# Side-chain swaps in a minibinder against a DUF3617 family protein

The target is a DUF3617 family protein from Methyloceanibacter.

Target sequence: MRHLLFGAALCTALLSAAPLHAAIDAVPSRKPGYWEITTVAPVSGMTKIKVCIGEDDDIVRPEGGDCTEPKLTPLNEGVIVDVVCTTKEGKQTISTTFTGDFDTRYHAILKTTFDPPLGAISHMGVNIDGKYLGPDCP

Starting binder sequence: NPTREEARAALMRIFLKFMGYFYRQLLGEEEEEEEEEVSEEQKIEILIKVAESLPPFMKKLMRLFGLND

Predicted complex (target, then binder):
Amino acid sequence: MRHLLFGAALCTALLSAAPLHAAIDAVPSRKPGYWEITTVAPVSGMTKIKVCIGEDDDIVRPEGGDCTEPKLTPLNEGVIVDVVCTTKEGKQTISTTFTGDFDTRYHAILKTTFDPPLGAISHMGVNIDGKYLGPDCP
Amino acid sequence: NPTREEARAALMRIFLKFMGYFYRQLLGEEEEEEEEEVSEEQKIEILIKVAESLPPFMKKLMRLFGLND
């Protein structure tokens, strides 16, 4: 009886760990074409623009040497992308929650947290809505 | 490229609104705490502080606007 329990435990542990991190290509690329981008924030109000998105779209990669690599956390209906950047004033955690469909319509919440706060301001955010208009850019 | 120029202009307007917001908050806090007139040199230091704190956030918006290149 003791020998049978030992063999079963080893098999279960090996099978359960492997595949979850292989889905990291969940970092979305927007379908190439013409998109309407709407930003809404209390500070800046509403801005609506139309932009041409190319094949090389990479909305999650930071370009600064003072920022960490993006950390992706899968959700049931989206993905959270976290980057920590260092400035002379301290650390900023930039967290972006993407939801929706990157072929037709997506939403993003871009939230920055300041540590230490910048004056009385500890965080700020922008809501973003992206809507696909078609494959042709003017 | 008109589309890229329009996106850059919109991004600049957003940047300036955030700059003005943070600057006014920090200036107001300094005026309340000091009870003296804030010098032009102090105003410039506040402006630089804000300008140096916004780029990580603004780069994320640039990418969302397709201005990676």

All structures and outcomes here come from computed predictions of the interface, not from measurements of binding.

## Helix 1 and the target loops

Step 1 makes the binder swaps Q25->L, E29->H, E52->D and D69->F. Q25 rests on target I121, E29 hydrogen-bonds to the target A120 backbone, E52 lies near the like-charged target E89, and D69 has no steady partner. The variant comes out far behind its parent, the best design so far, in the prediction. It has no reliable pose, so loss of the hydrogen bond is only a possible cause.

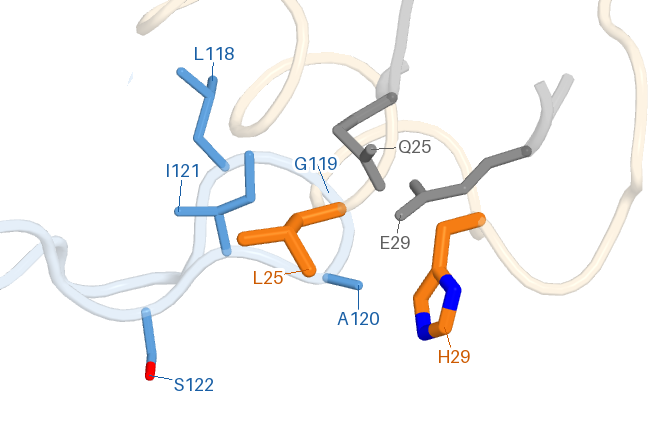
E29->H and Q25->L on the parent's pose near target G119, A120 and I121, with old side chains gray, new ones orange and target residues blue. Each close-up shows one of several predicted models, with close polar atoms joined by dashes; a bond that most other predictions lack is treated as absent in the text.

Step 2 combines I14->M, K17->G, F18->W and K59->Q. The first three touch target S44, with I14 also reaching target T47 and F18 target V43, M124 and V126; K59 has no steady contact. The swaps are expected to reduce affinity. W18 keeps its partners and Q59 meets target E63, but M14 loses target T47 and G17 hardly reaches the target. Thinner packing and glycine's tendency to loosen helices may be responsible.

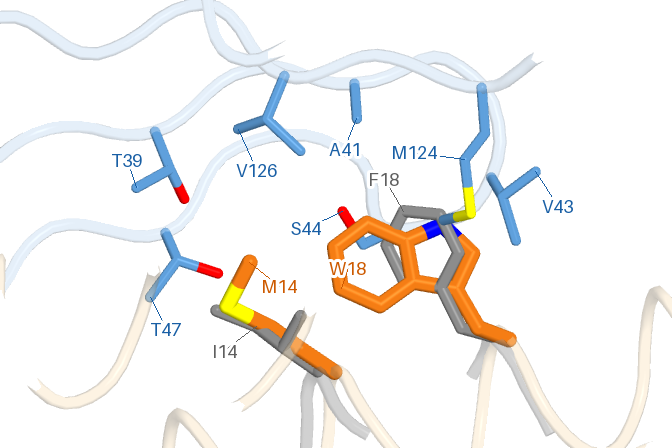
F18->W and I14->M beside target V43, S44, T47 and M124.

## Helix 2 and the target strands

Step 3 introduces A7->V, K17->I, P56->W and G66->F. A7 grazes target I49 and V51, K17 touches target S44, P56 sits on target C85, and G66 brushes target R30 and I53. Predicted affinity drops sharply, and the binder cannot be placed with confidence. Large rings may not fit where proline and glycine sit.

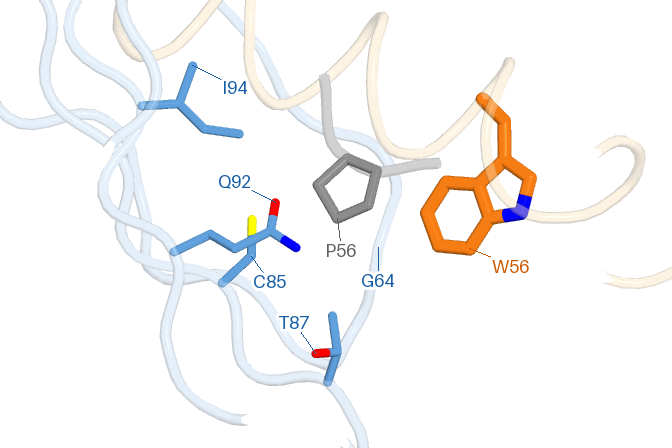
P56->W on the parent's pose near target C85, T87 and Q92.

Step 4 tries A10->Q, S53->H, K60->R and L64->V. A10 skims target T47 and I49, and K60 lies on target I94 and L110. S53 and L64 make backbone hydrogen bonds to target Q92 and R30, respectively, and L64 nestles against target I59, F98 and I128. This design falls far behind in the prediction. Its pose is uncertain, though valine plausibly underfills that hydrophobic site.

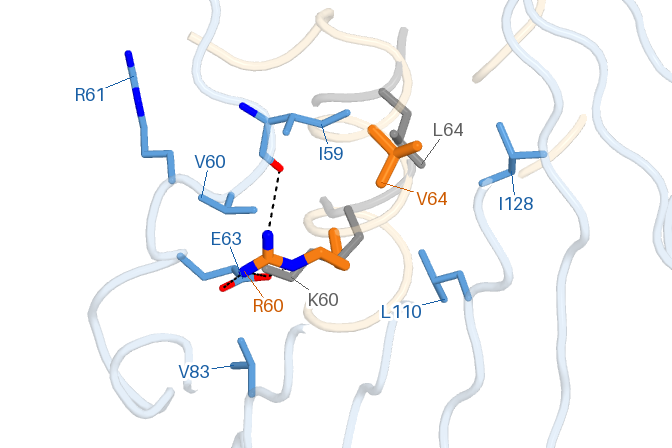
K60->R and L64->V near target I59, L110 and I128.

Step 5 brings Y21->I, F22->W, E52->W and L64->D. Y21 touches target V43 and I121, F22 meets target F114, L118, I121 and M124, E52 neighbors target E89, and L64 occupies the site around target I59. A large loss of affinity is expected. No dependable pose emerges; a carboxylate among hydrophobic side chains at binder position 64 is one likely cost.

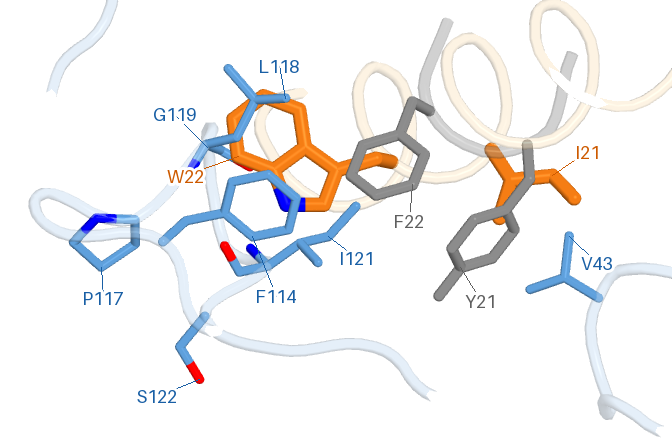
F22->W and Y21->I on the parent's pose near target V43, F114 and I121.

## The target's C85 to Q92 stretch and hydrophobic patches

Step 6 makes K17->L, Y21->F, K49->F and E52->R. K17 touches target S44, Y21 covers target V43 and I121, and K49 forms a salt bridge with target E89, which E52 also approaches. The prediction is essentially level, and the parent stays. L17 and F21 keep their partners, while F49 and R52 lie against target E89. Relief of the acid-acid repulsion may be offset by the lost salt bridge and by R52's closeness to target K88.

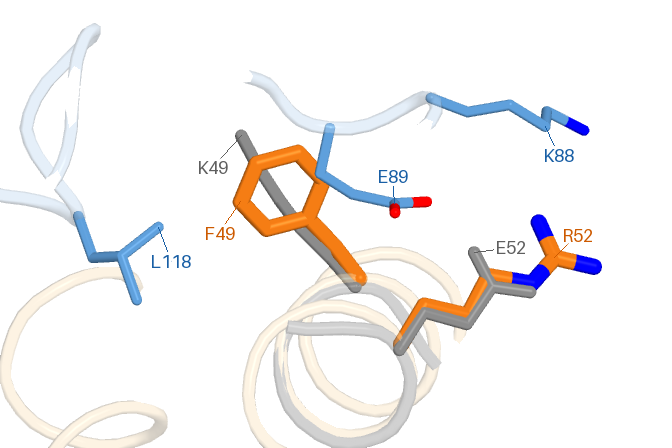
E52->R and K49->F beside target K88, E89 and L118.

Step 7 tests Y21->V, P56->F, K60->V and N68->Y. Y21 contacts target V43 and I121, P56 target C85, and K60 target I94 and L110, while N68 grazes target D56 and D57. The variant trails far behind in the prediction and lacks a trustworthy pose. Valine's short reach and poor helix propensity could contribute.

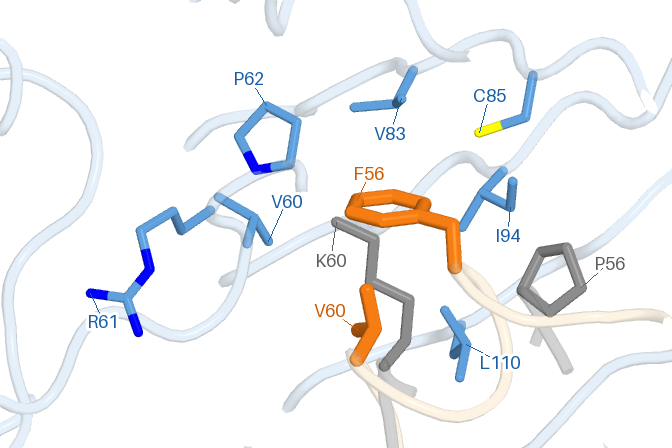
P56->F and K60->V near target C85, I94 and L110.

Step 8 joins F18->V, Y21->I, P56->F and K59->L. F18 spans target V43, S44, M124 and V126, Y21 spans target V43 and I121, P56 meets target C85, and K59 has no regular partner. These swaps are expected to reduce affinity greatly. F56 reaches more of the target, including T87 and I94, but V18 keeps only target M124 and I21 only target V43. The added packing apparently cannot replace that of the helix 1 rings.

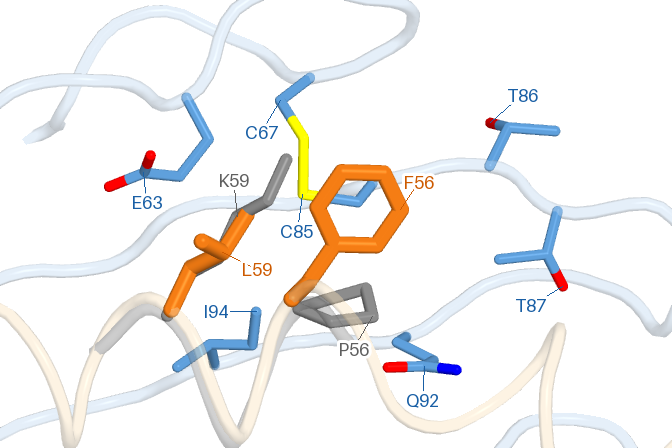
P56->F and K59->L near target E63, C85, T87 and I94.

Step 9 applies K49->E, K59->R, L64->F and F65->Y. K49 pairs with target E89, K59 lacks a steady contact, L64 lies against target I59, F98 and I128, and F65 covers target I37, T39 and I49. The prediction puts this design far behind, with its placement unresolved. E49 may repel target E89, and the Y65 hydroxyl may suit its largely nonpolar patch poorly.

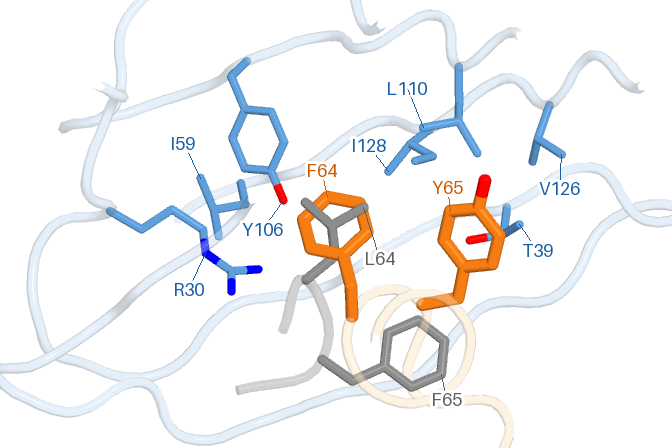
L64->F and F65->Y near target T39, I59, Y106 and I128.

Step 10 makes T3->I, F18->E, F22->M and N68->G. T3 touches target V51, F18 and F22 flank target M124, and N68 skims target D56 and D57. Modelled affinity falls steeply. E18 hydrogen-bonds to target V43 and S44 but leaves target M124 and V126, M22 loses target L118, and binder E29 loses its hydrogen bond. The new polar contacts seem a poor trade for hydrophobic packing.

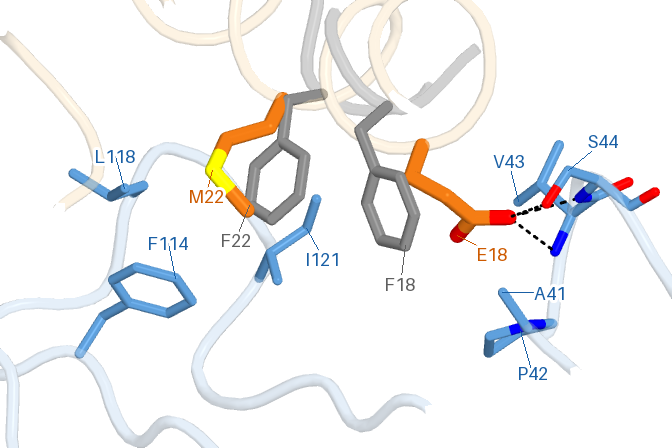
F18->E and F22->M near target V43, S44, F114 and I121.

Step 11 introduces E6->N, L16->K, Y21->F and E52->N. E6 and L16 have no steady target partners, Y21 rests on target V43 and I121, and E52 faces target E89. The variant comes out ahead in the prediction and becomes the parent, carrying all four swaps forward. N52 hydrogen-bonds to target E89, although binder K49 loses its salt bridge. F21 keeps its partners, N6 only grazes target I49, and K16 stays free. Replacing repulsion with a hydrogen bond is a plausible reason, but no swap is isolated.

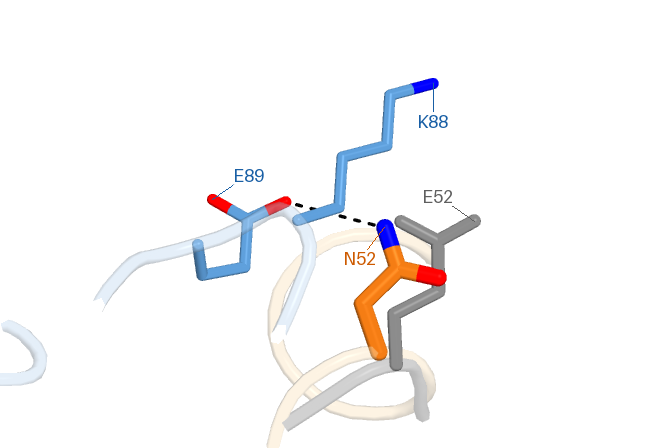
E52->N beside target K88 and E89.

## The central strands and the target L118 loop

Step 12 tries N6->T, Q25->F, F57->Y and K59->Y. In the new parent, N6 and Q25 brush target I49 and I121, respectively, F57 sits on target L110, M124 and V126, and K59 touches target E63. A large reduction in affinity is predicted. The binder adopts a different pose, with Y57 hydrogen-bonded to the target V60 backbone and the other new residues lacking steady contacts. The original hydrophobic site may not tolerate a hydroxyl.

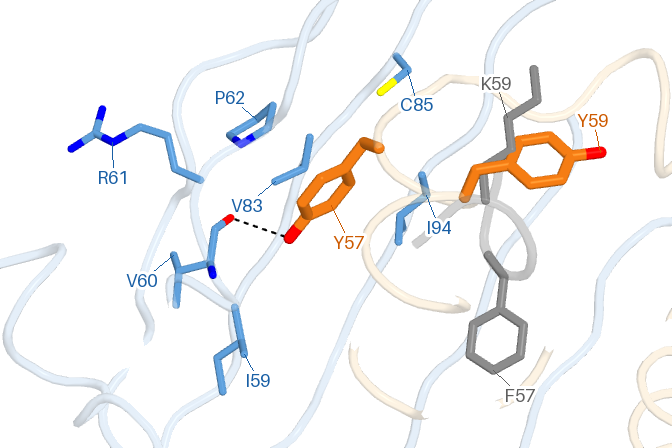
F57->Y and K59->Y near target V60, R61 and I94, with the parent laid onto the new pose.

Step 13 combines K17->Y, L26->Q, E29->L and S53->D. K17 touches target S44, L26 and S53 touch target L118, and E29 bonds to the target A120 backbone. The design lands far behind in the prediction, without a credible pose. Polar groups beside target L118 and a leucine unable to make E29's hydrogen bond could both weaken the hold on this loop.

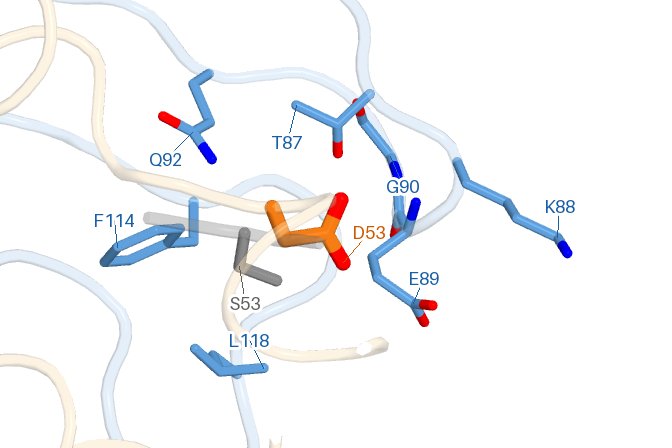
S53->D on the parent's pose near target E89, Q92 and L118.

Step 14 brings F22->N, E29->A, K49->M and L64->Y. F22 covers the patch around target F114, E29 bonds to target A120, K49 lies along target E89 and L118, and L64 meets target I59 and I128. Expected affinity is much lower. The new contacts cannot be assigned, but shortening F22 and E29 probably removes useful interactions.

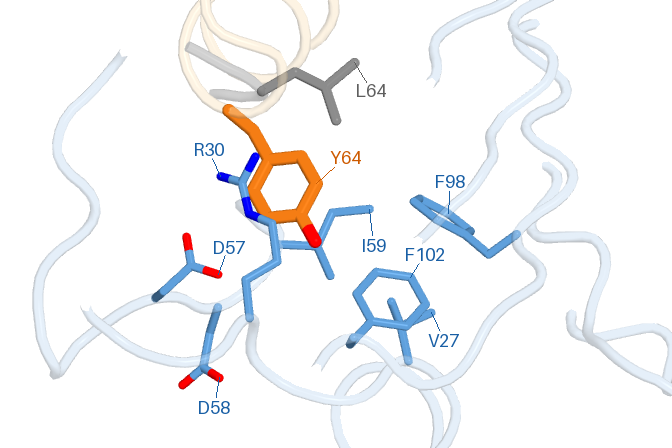
L64->Y near target R30, I59 and F98.

Step 15 tests F18->Q, F22->E, P56->F and L64->V. Both phenylalanines touch target M124, P56 rests on target C85 and T87, and L64 on target I59 and I128. The parent remains far ahead in the prediction, and the variant finds no convincing pose. Making two hydrophobic contacts polar is a likely factor.

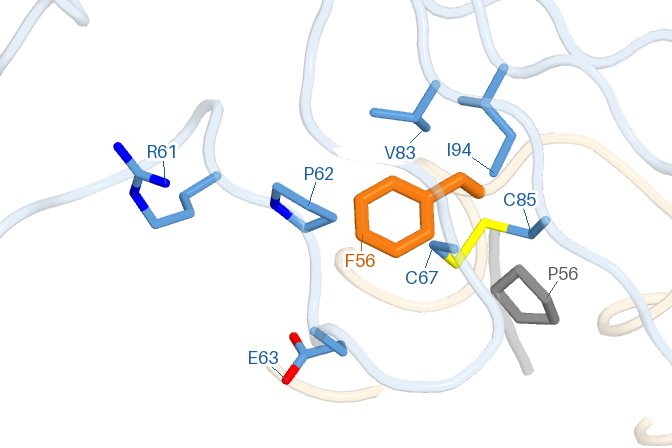
P56->F on the parent's pose near target E63, C85 and I94.

Step 16 applies T3->D, F18->V, L26->M and S53->F. T3 touches target V51, F18 touches target V43, S44 and M124, and L26 and S53 share target L118. The set is expected to reduce affinity severely. F53 gains target F114, but D3 leaves target V51, V18 keeps only target V43, and M26 disengages. As in step 8, valine appears too short to bridge the site.

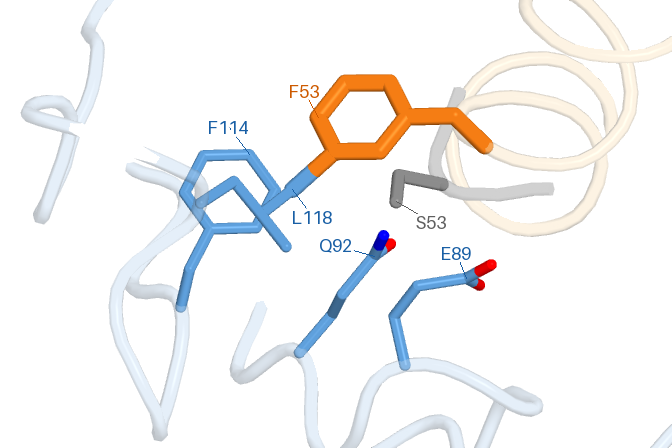
S53->F beside target Q92, F114 and L118.

## The pocket around target I59 and F98

Step 17 makes F22->M, S53->A, K60->M and L64->F. F22 contacts target F114, L118, I121 and M124, S53 target Q92 and L118, K60 target I94 and L110, and L64 target I59 and I128. The swaps are expected to enhance affinity, and all four pass into the parent. F64 adds target F98, Y106 and A108, M60 adds target V60, and A53 keeps the backbone bond to target Q92, while M22 gives up target F114 and L118. Fuller hydrophobic packing probably helps. However, L64->F also appears in the losing step 9, so it does not ensure a gain.

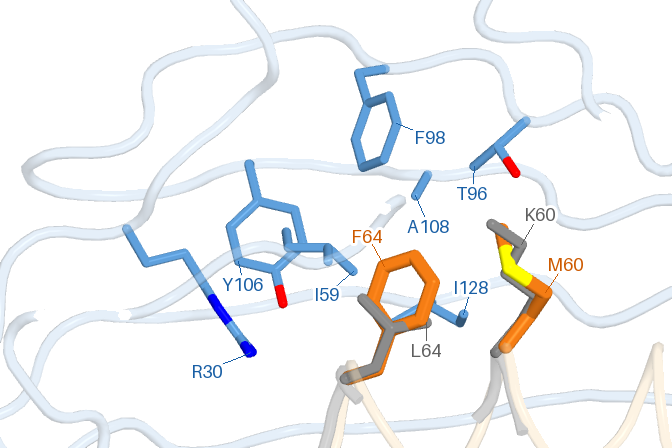
L64->F and K60->M near target I59, F98, Y106 and A108.

Step 18 introduces M22->F, L26->I, R63->D and F64->L. M22 touches target I121 and M124, L26 touches target L118, R63 forms a salt bridge with target E63, and F64 fills the pocket at target F98. The variant comes out behind in the prediction. F22 regains target F114 and L118, and I26 keeps its partner, but D63 lacks the salt bridge and L64 loses target F98, Y106 and A108. The helix 2 losses seem to outweigh the recovered packing.

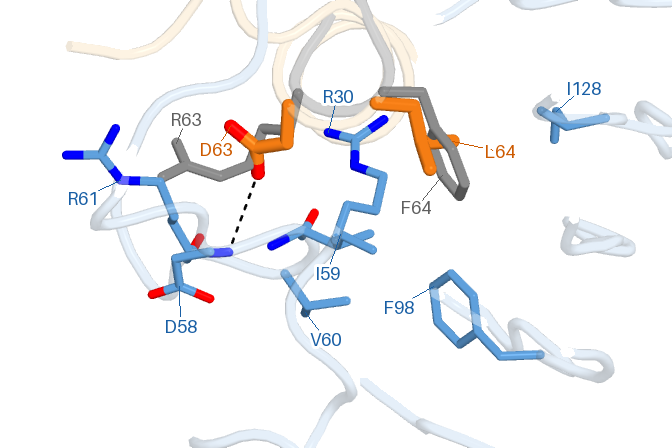
F64->L and R63->D near target R30, I59, R61 and F98.

## The whole interface

The best design is that of step 17, far ahead of the start in the prediction and with a confidently modelled interface. It carries E6->N, L16->K, Y21->F, F22->M, E52->N, S53->A, K60->M and L64->F.

Final binder sequence: NPTRENARAALMRIFKKFMGFMYRQLLGEEEEEEEEEVSEEQKIEILIKVANALPPFMKMLMRFFGLND

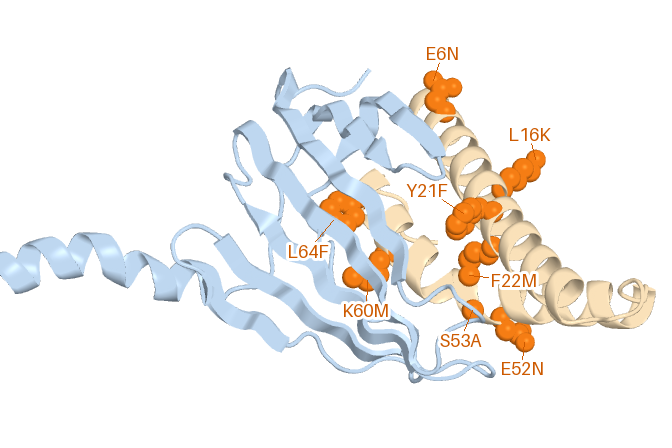
The final complex, with the target pale blue, the binder pale orange and side chains that differ from the start as orange spheres.

Because swaps come in groups, preferences at single positions are inferences. The predictions favor a hydrophobic face built on binder phenylalanines: F18 between target V43 and M124, F57 on target L110 and V126, F64 in the target F98 pocket, and F65 on target I37 and I49. Binder F21, methionine or phenylalanine at 22, L26 and M60 extend that face, with compact residues at 53 and 56. At the edges, the predictions favor binder E29 for the target A120 backbone, neutral N52 for target E89, and R63 for target E63.

They disfavor designs with small or polar residues at binder position 18, polar ones at 22, tyrosine at 57, large rings at 56, valine or aspartate at 64, or acidic side chains facing target E89.